# Nanobody variants against a Lactobacillales 1-acyl-sn-glycerol-3-phosphate acyltransferase

Target sequence: MFFSSLRLLVRLLVLLLNGRMTVVGKENLPKDDNYILIAPHRSWIDPVFLVLAASPKQFSFMAKKELFKNPAFRWLITKMNAFPVDRKNPGPSAIKTPVKILKETDLSLVIFPTGTRHSTELKGGAVTIAKMSKKPIIPVVYHGPYTFKDLLKRKPAIVRFGEPFMVERKLEGIKDTTAHYSERIQQAFNDLDAE

Starting nanobody, numbered sequentially along the chain: QVQLVQSGGGLVQAGGSLRLSCAASVRLSDLVEMGWYRQAPGKQRELVADILDDGDTDYADSGKGRFTISRDNAKNTVYLQMNRLKPEDTAVYYCHALDLQYIGELAWGQGTQVTVSS

The predicted pose of the binder on its target:
């Protein structure tokens, strides 16, 4: 309820300030199941547009544990389905908590793995979460405003959802499925960026 | 990084059975998965069986119905029971695990030879 209400408010504000976004490939999102969105880390604005594009699905997020120290801010981000993570010393809970959320709720997950368009390697955390939760991965990219100034200039915003895939445990000739799927995710980002 | 110590293996006649063991240096609940790969001479390493943290198992078609993976959480050990062995099962068998503390790196055991004579 709160997530949907805030999303509606944010959608109206974005419409006023920036205009309509273009969404490509929304049909790739599962209708009957939750899933994992994986997107390159480009700006603080990306999550806003991804969540708007994937309406009406609700999402959970990792957030720095330090953000949970202020009671008012803790209340807000908890209402937005955020859970704390220690980014300097992540433990098993950084994997186990999102797996539990995916298995036990209808929430989908948004993950921004480390790396950029120029990075050659993604961390295996997202692949591990997908393997353990048995939920599909959907690669997604966002192009558009990267700063608030860009937003006010009404630069066009586009979200492109890629084809969903499962992390399979049996791949012939491949001894490290995590590395294999990390490369597949990066290739999907590159392909979506080229469209 | 988890250390994996394998035991079992050896020479067996076709139709026989072997049980492979792989002991982990950490609790199995701290691992994403454990399992077995094998590598025959001149071939690529292939998955044989694995078991996830929640107990869910998966098997390659080559051993399905003949091989059973199981675990003993108290001993931090995973077992591969191989029945009705065939000469084609001859390979070096490697235990593997993915440690929740070291995501992105598979840990491997030392390997054990399984030889099935015709």
């Amino acid at each position: 309820m709160f997530f949907s209400s805030l999303r509606l408010l944010v959608r109206l504000l974005v419409l006023l300030l920036n205009g309509r976004m273009t969404v490509v490939g929304k049909e790739n999102l599962p209708k009957d199941d939750n899933y994992i969105l994986i997107a390159p880390h480009r700006s603080w604005i990306d999550p806003v547009f991804l969540v708007l594009a994937a309406s009406p699905k609700q999402f959970s997020f990792m957030a720095k544990k330090e953000l949970f120290k202020n009671p008012a801010f803790r209340w807000l981000i908890t209402k937005m389905n955020a859970f704390p993570v220690d980014r300097k010393n992540p433990g098993p809970s950084a994997i186990k908590t999102p797996v539990k959320i995916l298995k036990e709720t209808d929430l989908s997950l948004v993950i921004f793995p480390t790396g950029t368009r120029h990075s050659t390697e993604l961390k295996g955390g997202a692949v591990t979460i997908a393997k353990m939760s048995k939920k599909p991965i959907i690669p997604v990219v966002y192009h558009g405003p990267y700063t608030f100034k860009d937003l006010l200039k009404r630069k066009p915003a586009i979200v492109r959802f890629g084809e969903p895939f499962m992390v399979e445990r049996k791949l012939e000739g491949i001894k490290d499925t995590t590395a294999h799927y990390s490369e597949r995710i990066q290739q999907a980002f590159n392909d979506l960026d080229a469209e | 990084q988890v250390q994996l110590v394998q035991s079992g293996g050896g020479l067996v006649q076709a139709g026989g059975s072997l049980r492979l063991s792989c002991a982990a240096s950490v609790r199995l609940s701290d691992l994403v998965e454990m399992g077995w790969y094998r590598q025959a001479p001149g071939k690529q390493r292939e998955l044989v069986a694995d078991i996830l943290d929640d107990g869910d198992t998966d098997y390659a078609d080559s051993g399905k119905g003949r091989f059973t993976i199981s675990r003993d959480n108290a001993k931090n050990t995973v077992y591969l029971q191989m029945n009705r062995l065939k000469p084609e099962d001859t390979a070096v068998y490697y235990c593997h695990a993915l440690d929740l503390q070291y995501i992105g790196e598979l840990a491997w055991g030392q390997g054990t030879q399984v030889t099935v004579s015709s």

All structures and outcomes here are computed predictions, not measurements.

## CDR1 and CDR2

Variant V32Y on the binder has far lower predicted affinity than the baseline, which is the starting design. In CDR1, V32 rests against target T128 and M132. With tyrosine there, the model cannot place the nanobody reliably, suggesting too little room for a large ring.

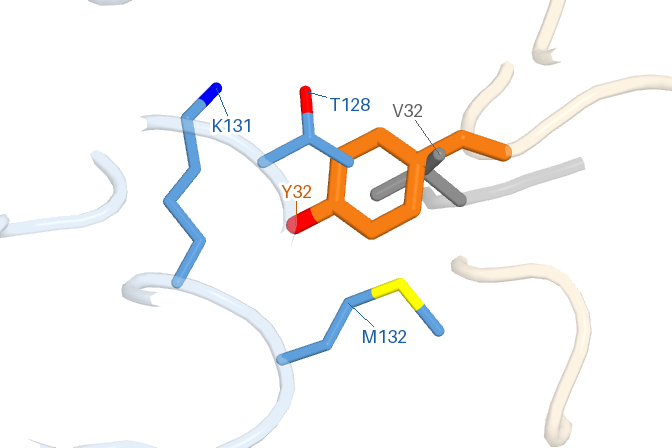
V32Y near target T128, K131 and M132, with the old side chain gray, the new one orange and target residues blue. Throughout, dashed lines are the polar contacts of just the one model drawn; the text counts only contacts that most of the models share.

The D50E, I51V variant is built from the same baseline and is predicted to be a much weaker binder. In CDR2, D50 forms a salt bridge with target R169, which I51 only grazes. The variant has no dependable binding mode. Glutamate keeps the charge but reaches farther and may misalign the pair, though I51V could also be responsible.

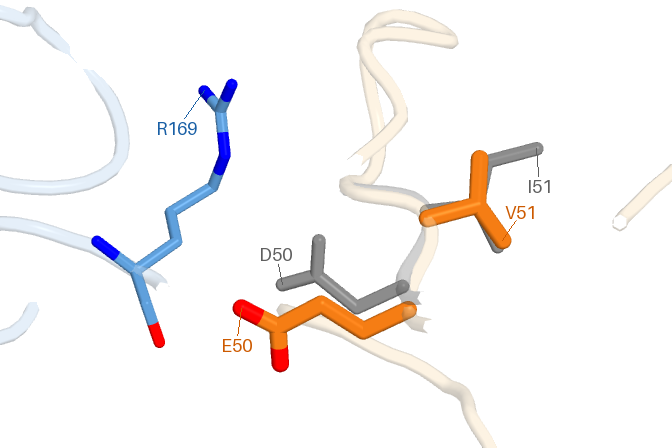
D50E and I51V beside target R169.

One would expect the D50S, D54W variant to bind far more weakly than the baseline. These CDR2 swaps remove the acids that pair with target R169 (D50) and with target K103 and K134 (D54), and no convincing complex emerges. Lost charge pairing is a plausible cause, as is the bulk of tryptophan.

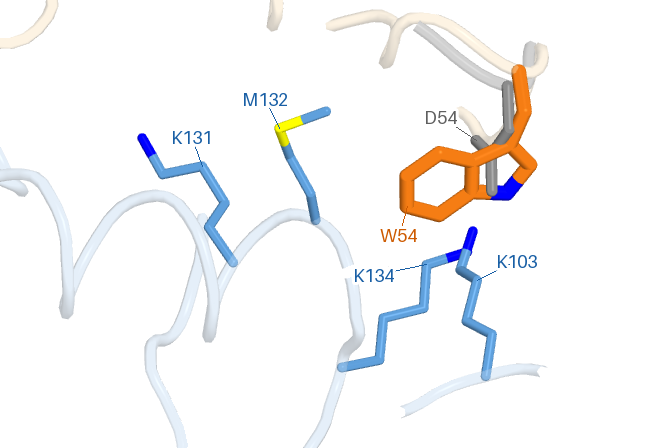
D54W overlaid on the baseline pose, with target K103, K131, M132 and K134.

## CDR3 and the acidic face of CDR2

Against the baseline, I103T is predicted to leave the nanobody a much poorer binder. I103, in CDR3, lightly brushes target I95, G124, G125 and T128, and the threonine variant's position on the target is uncertain. Such faint contacts hardly explain so large a loss. A hydroxyl may be unwelcome on this mostly nonpolar patch, or the loop may change shape.

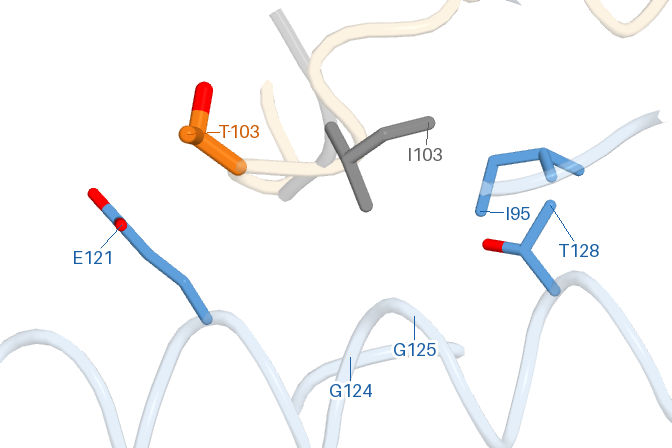
I103T among target I95, E121, G124, G125 and T128.

The predicted change in binding for D50V, D56M, T57F and I103F together is a large decrease. D50 and D56 both pair with target R169, and D56 also bonds to its backbone and pairs with target K134. T57 and I103 make only glancing contact. The variant trades acids for hydrophobic groups and adds aromatic bulk, and it finds no reliable placement. No single swap can be blamed.

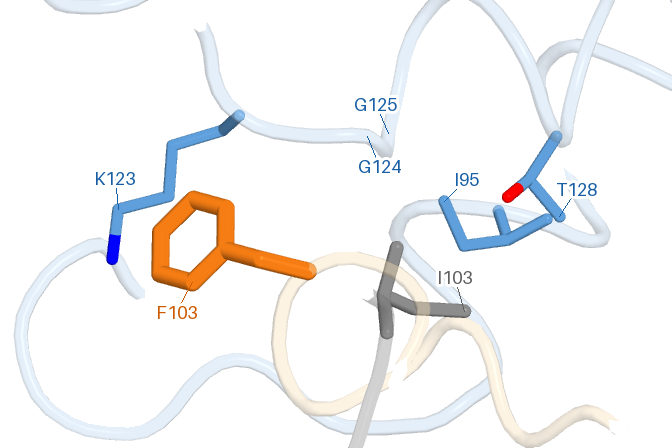
I103F overlaid on the baseline pose, with target I95, K123, G124, G125 and T128.

Variant D58Y, L100F, I103V, G104S has higher predicted affinity than the baseline and replaces it. In CDR2, Y58 gives up the aspartate's salt bridge to target K170 but lies against both R169 and K170. In CDR3, F100 keeps the leucine's contacts with target P92, I95 and K96 and extends to M132. V103 settles against target G124, where the lack of a side chain allows close approach. S104 hydrogen-bonds to target E121, whereas the glycine merely skimmed target D176.

Elsewhere, binder D53 leaves target M132 and pairs with K96, and binder Q101 bonds to the backbone of target P90. Binder L52 loses target K131, and binder D54 loses target K134. A snugger CDR3 may account for the gain, but the credit belongs to the swaps as a set.

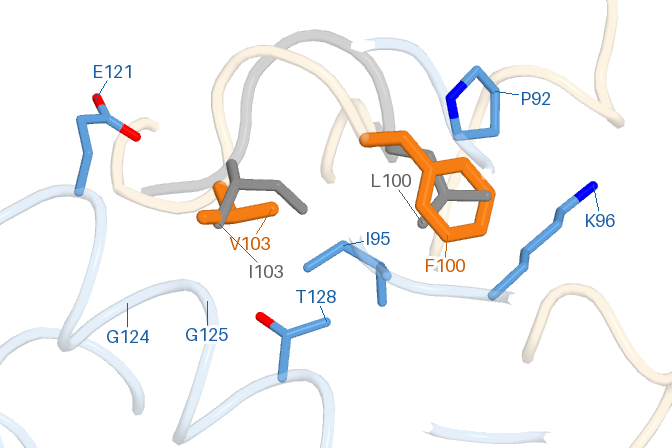
L100F and I103V with target P92, I95, K96, E121, G124, G125 and T128.

The Y58E, E105Q variant, built from this new baseline, is predicted to be the stronger binder and is carried forward. E58 keeps the tyrosine's packing on target R169 and K170 and restores a salt bridge to K170, which binder D61 now pairs with too. Glutamate seems well suited, offering both a short hydrocarbon stretch and a charge. CDR3 position 105 has no lasting target contact before or after, although removing its charge could matter indirectly.

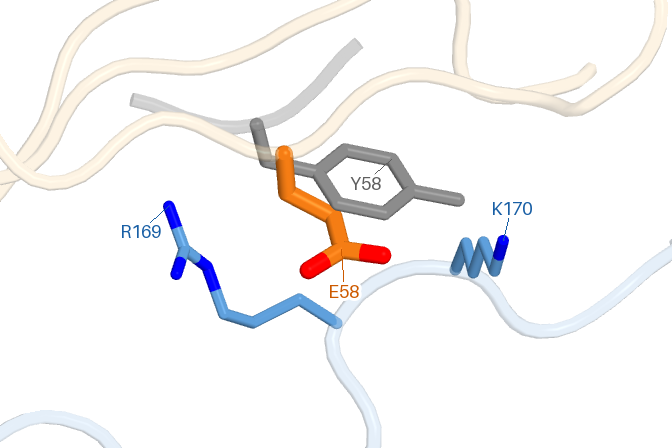
Y58E beside target R169 and K170.

One would expect the L98R variant to bind more tightly than the baseline, and it becomes the new one. In CDR3, L98 only skims target T128, K131 and T178. Arginine reaches target D176 to form a salt bridge, and it both packs against and hydrogen-bonds to T178. These gains apparently outweigh having a positive charge close to target K131.

The neighbors adjust as well. Binder L52 takes over from V32 on target M132, Q101 bonds to target N89, S104 meets target T120, and V103 loses contact with target T128.

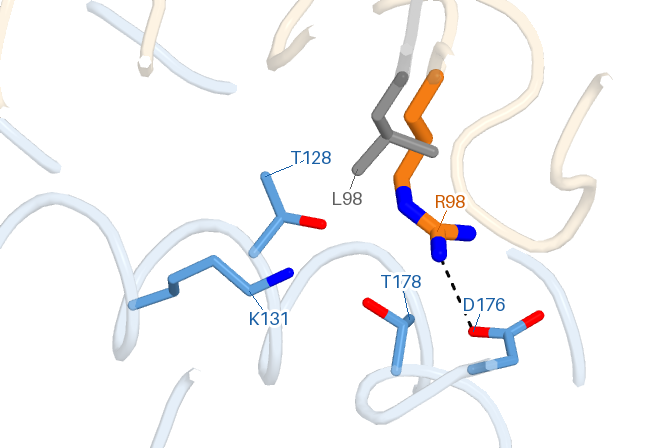
L98R with target T128, K131, D176 and T178.

## Combinations across the loops

Against the baseline, T57S, F100Y, Y102F and S104A together are predicted to leave binding about unchanged, so they are not kept. Position 57 still grazes target R169, and position 102 still grazes target E121. Y100 holds target P92, I95 and K96 but loses M132. A104 lacks the serine's side-chain hydrogen bond to E121, yet keeps the backbone bond and the packing on T120 and E121. Binder E58 switches its salt bridge from target K170 to R169. The serine hydroxyl and the contact of F100 with M132 look dispensable, unless other changes compensate.

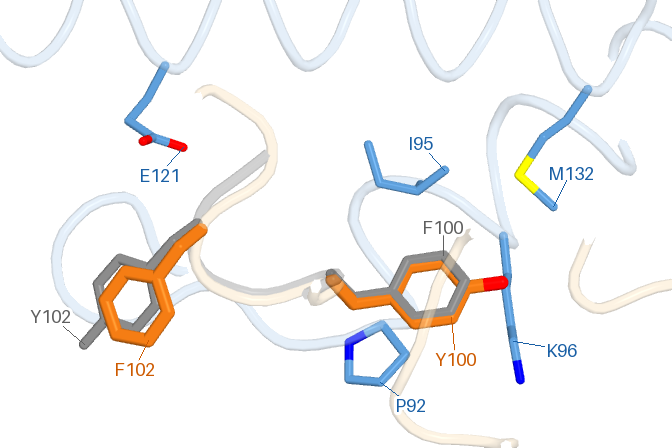
F100Y and Y102F with target P92, I95, K96, E121 and M132.

For V32F, D50N, E58Y and V103I, the computed change in binding is a large decrease. In the baseline, V32 touches target T128, D50 and E58 pair with target R169 and K170, and V103 sits on target I95 and G124 while its backbone bonds to E121. The variant's binding mode is unresolved. Y58 and I103 each appear in earlier baselines, so suspicion falls more on the ring at 32 and the neutral amide at 50.

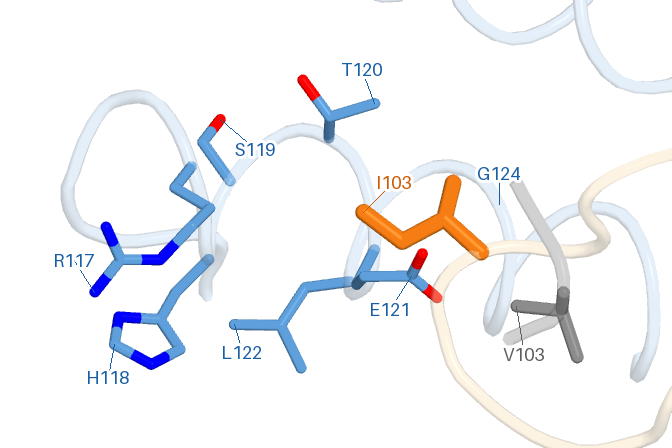
V103I overlaid on the baseline pose, with target R117 through L122 and G124.

Variant I51S, T57N, R98F, V103P has far lower predicted affinity than the baseline. I51 and T57 lie at the fringe of target R169. Phenylalanine cannot reproduce the polar bonds from R98 to target D176 and T178, and proline lacks a backbone NH and may distort CDR3 beside target E121. With no trustworthy complex to inspect, these remain possible causes.

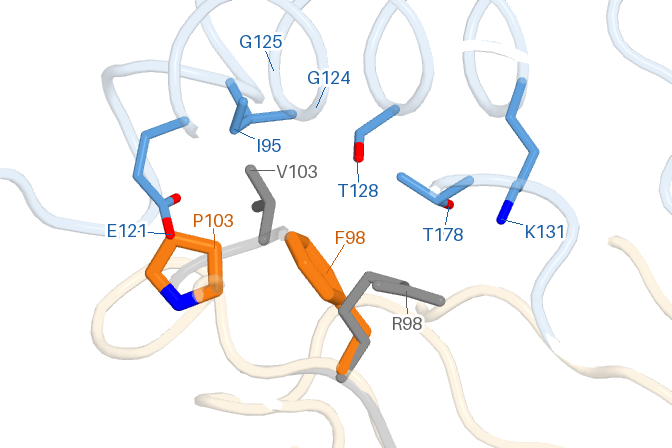
V103P and R98F overlaid on the baseline pose, with target I95, E121, G124, G125, T128, K131 and T178.

The I51T, D56F, F100L, L106V variant is predicted to bind much more weakly than the baseline it comes from, and it does not dock convincingly. It alters I51 near target R169, removes the D56 charge facing target K134 and R169, and shrinks the side chains resting on target P92, I95, K96 and M132 (F100) and on D176 (L106). Leucine at 100 is compatible with the starting complex, so D56F is a likelier cause, though it is not tested alone.

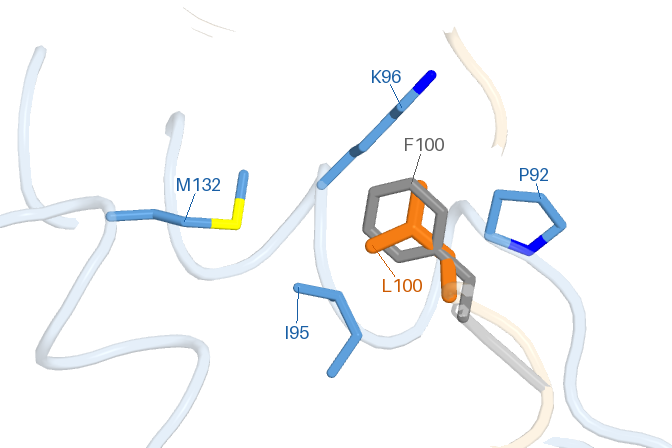
F100L with target P92, I95, K96 and M132.

## Positions near target P92, D176 and K170

One would expect the D30S variant to bind about as tightly as the baseline, which stays in place. Neither aspartate nor serine at this CDR1 position makes persistent contact with the target, so the charge seems to matter little.

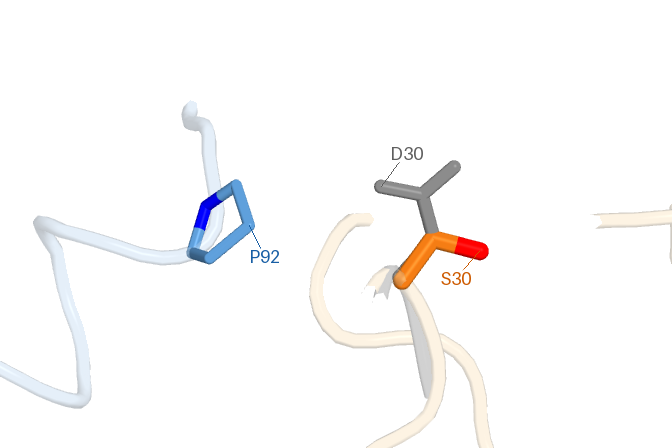
D30S near target P92.

Against the baseline, L106I is predicted to leave binding much the same, and it is not adopted. In CDR3, leucine lies against target D176, while isoleucine, which branches closer to the backbone, only brushes K175 and D176. The hydrogen bonds from binder Y37 to the target I174 backbone and from binder Q101 to target N89 also disappear, apparently at little cost.

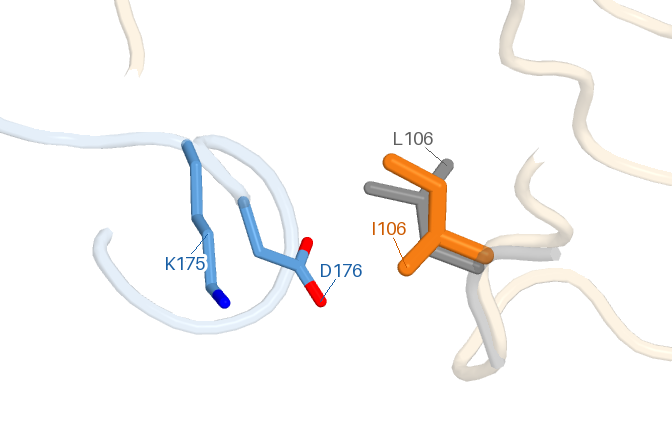
L106I beside target K175 and D176.

For D53G with E58Y, the predicted change in binding is close to none, and the baseline stands. G53 drops the salt bridge to target K96, and Y58 keeps the packing on target R169 and K170 without the charge pairing. Binder Y59 and D61 lose their bonds to K170, and Y37 loses its bond to target I174. New packing of binder L52 on target K131 and binder D54 on target M132 may compensate. This result cautions against crediting the earlier Y58E, E105Q gain to the E58 salt bridge alone.

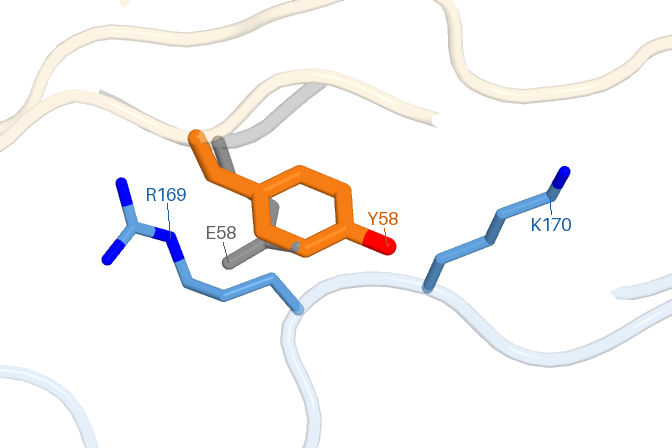
E58Y beside target R169 and K170.

## The whole interface

The best design carries D58E, L98R, L100F, I103V, G104S and E105Q. It has a confidently modelled interface and is predicted to bind far better than the starting nanobody.

Final sequence: QVQLVQSGGGLVQAGGSLRLSCAASVRLSDLVEMGWYRQAPGKQRELVADILDDGDTEYADSGKGRFTISRDNAKNTVYLQMNRLKPEDTAVYYCHARDFQYVSQLAWGQGTQVTVSS

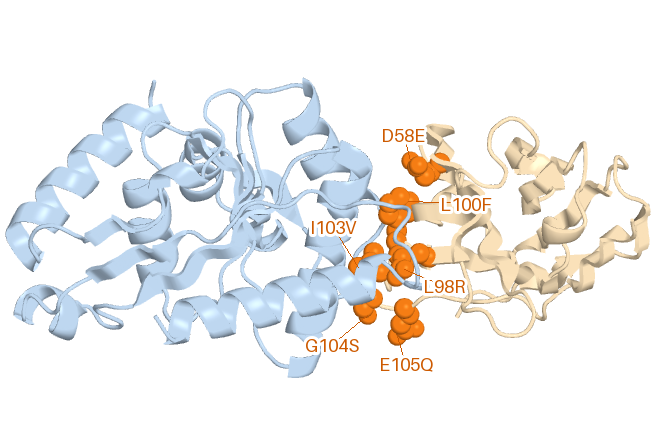
The final complex, with the target pale blue, the binder pale orange and side chains that differ from the start as orange spheres.

The predictions favor an acidic CDR2 facing target K103, K134, R169 and K170. Binder D50 and D56 look the most worth keeping: every variant replacing either fares far worse, though always with other swaps present. The charges at binder 53 and 58 appear more negotiable. Outside CDR2, binder E33 pairs with target K131, and framework Y37, R45 and W108 surround target K175, but none of these is varied.

In CDR3, the predictions favor arginine at 98 to reach target D176 and T178, the only gain traced to a single swap. They also support an aromatic ring at 100 over target P92, I95 and K96, a compact nonpolar valine at 103 against target I95 and G124, and a small serine or alanine at 104 whose backbone bonds to target E121.

The clearest things to avoid are tyrosine at binder 32 and threonine at 103, each predicted to weaken binding sharply on its own. Other large rings at 32, proline at 103 and hydrophobic replacements for D50, D54 or D56 are also suspect, on evidence from combined swaps only.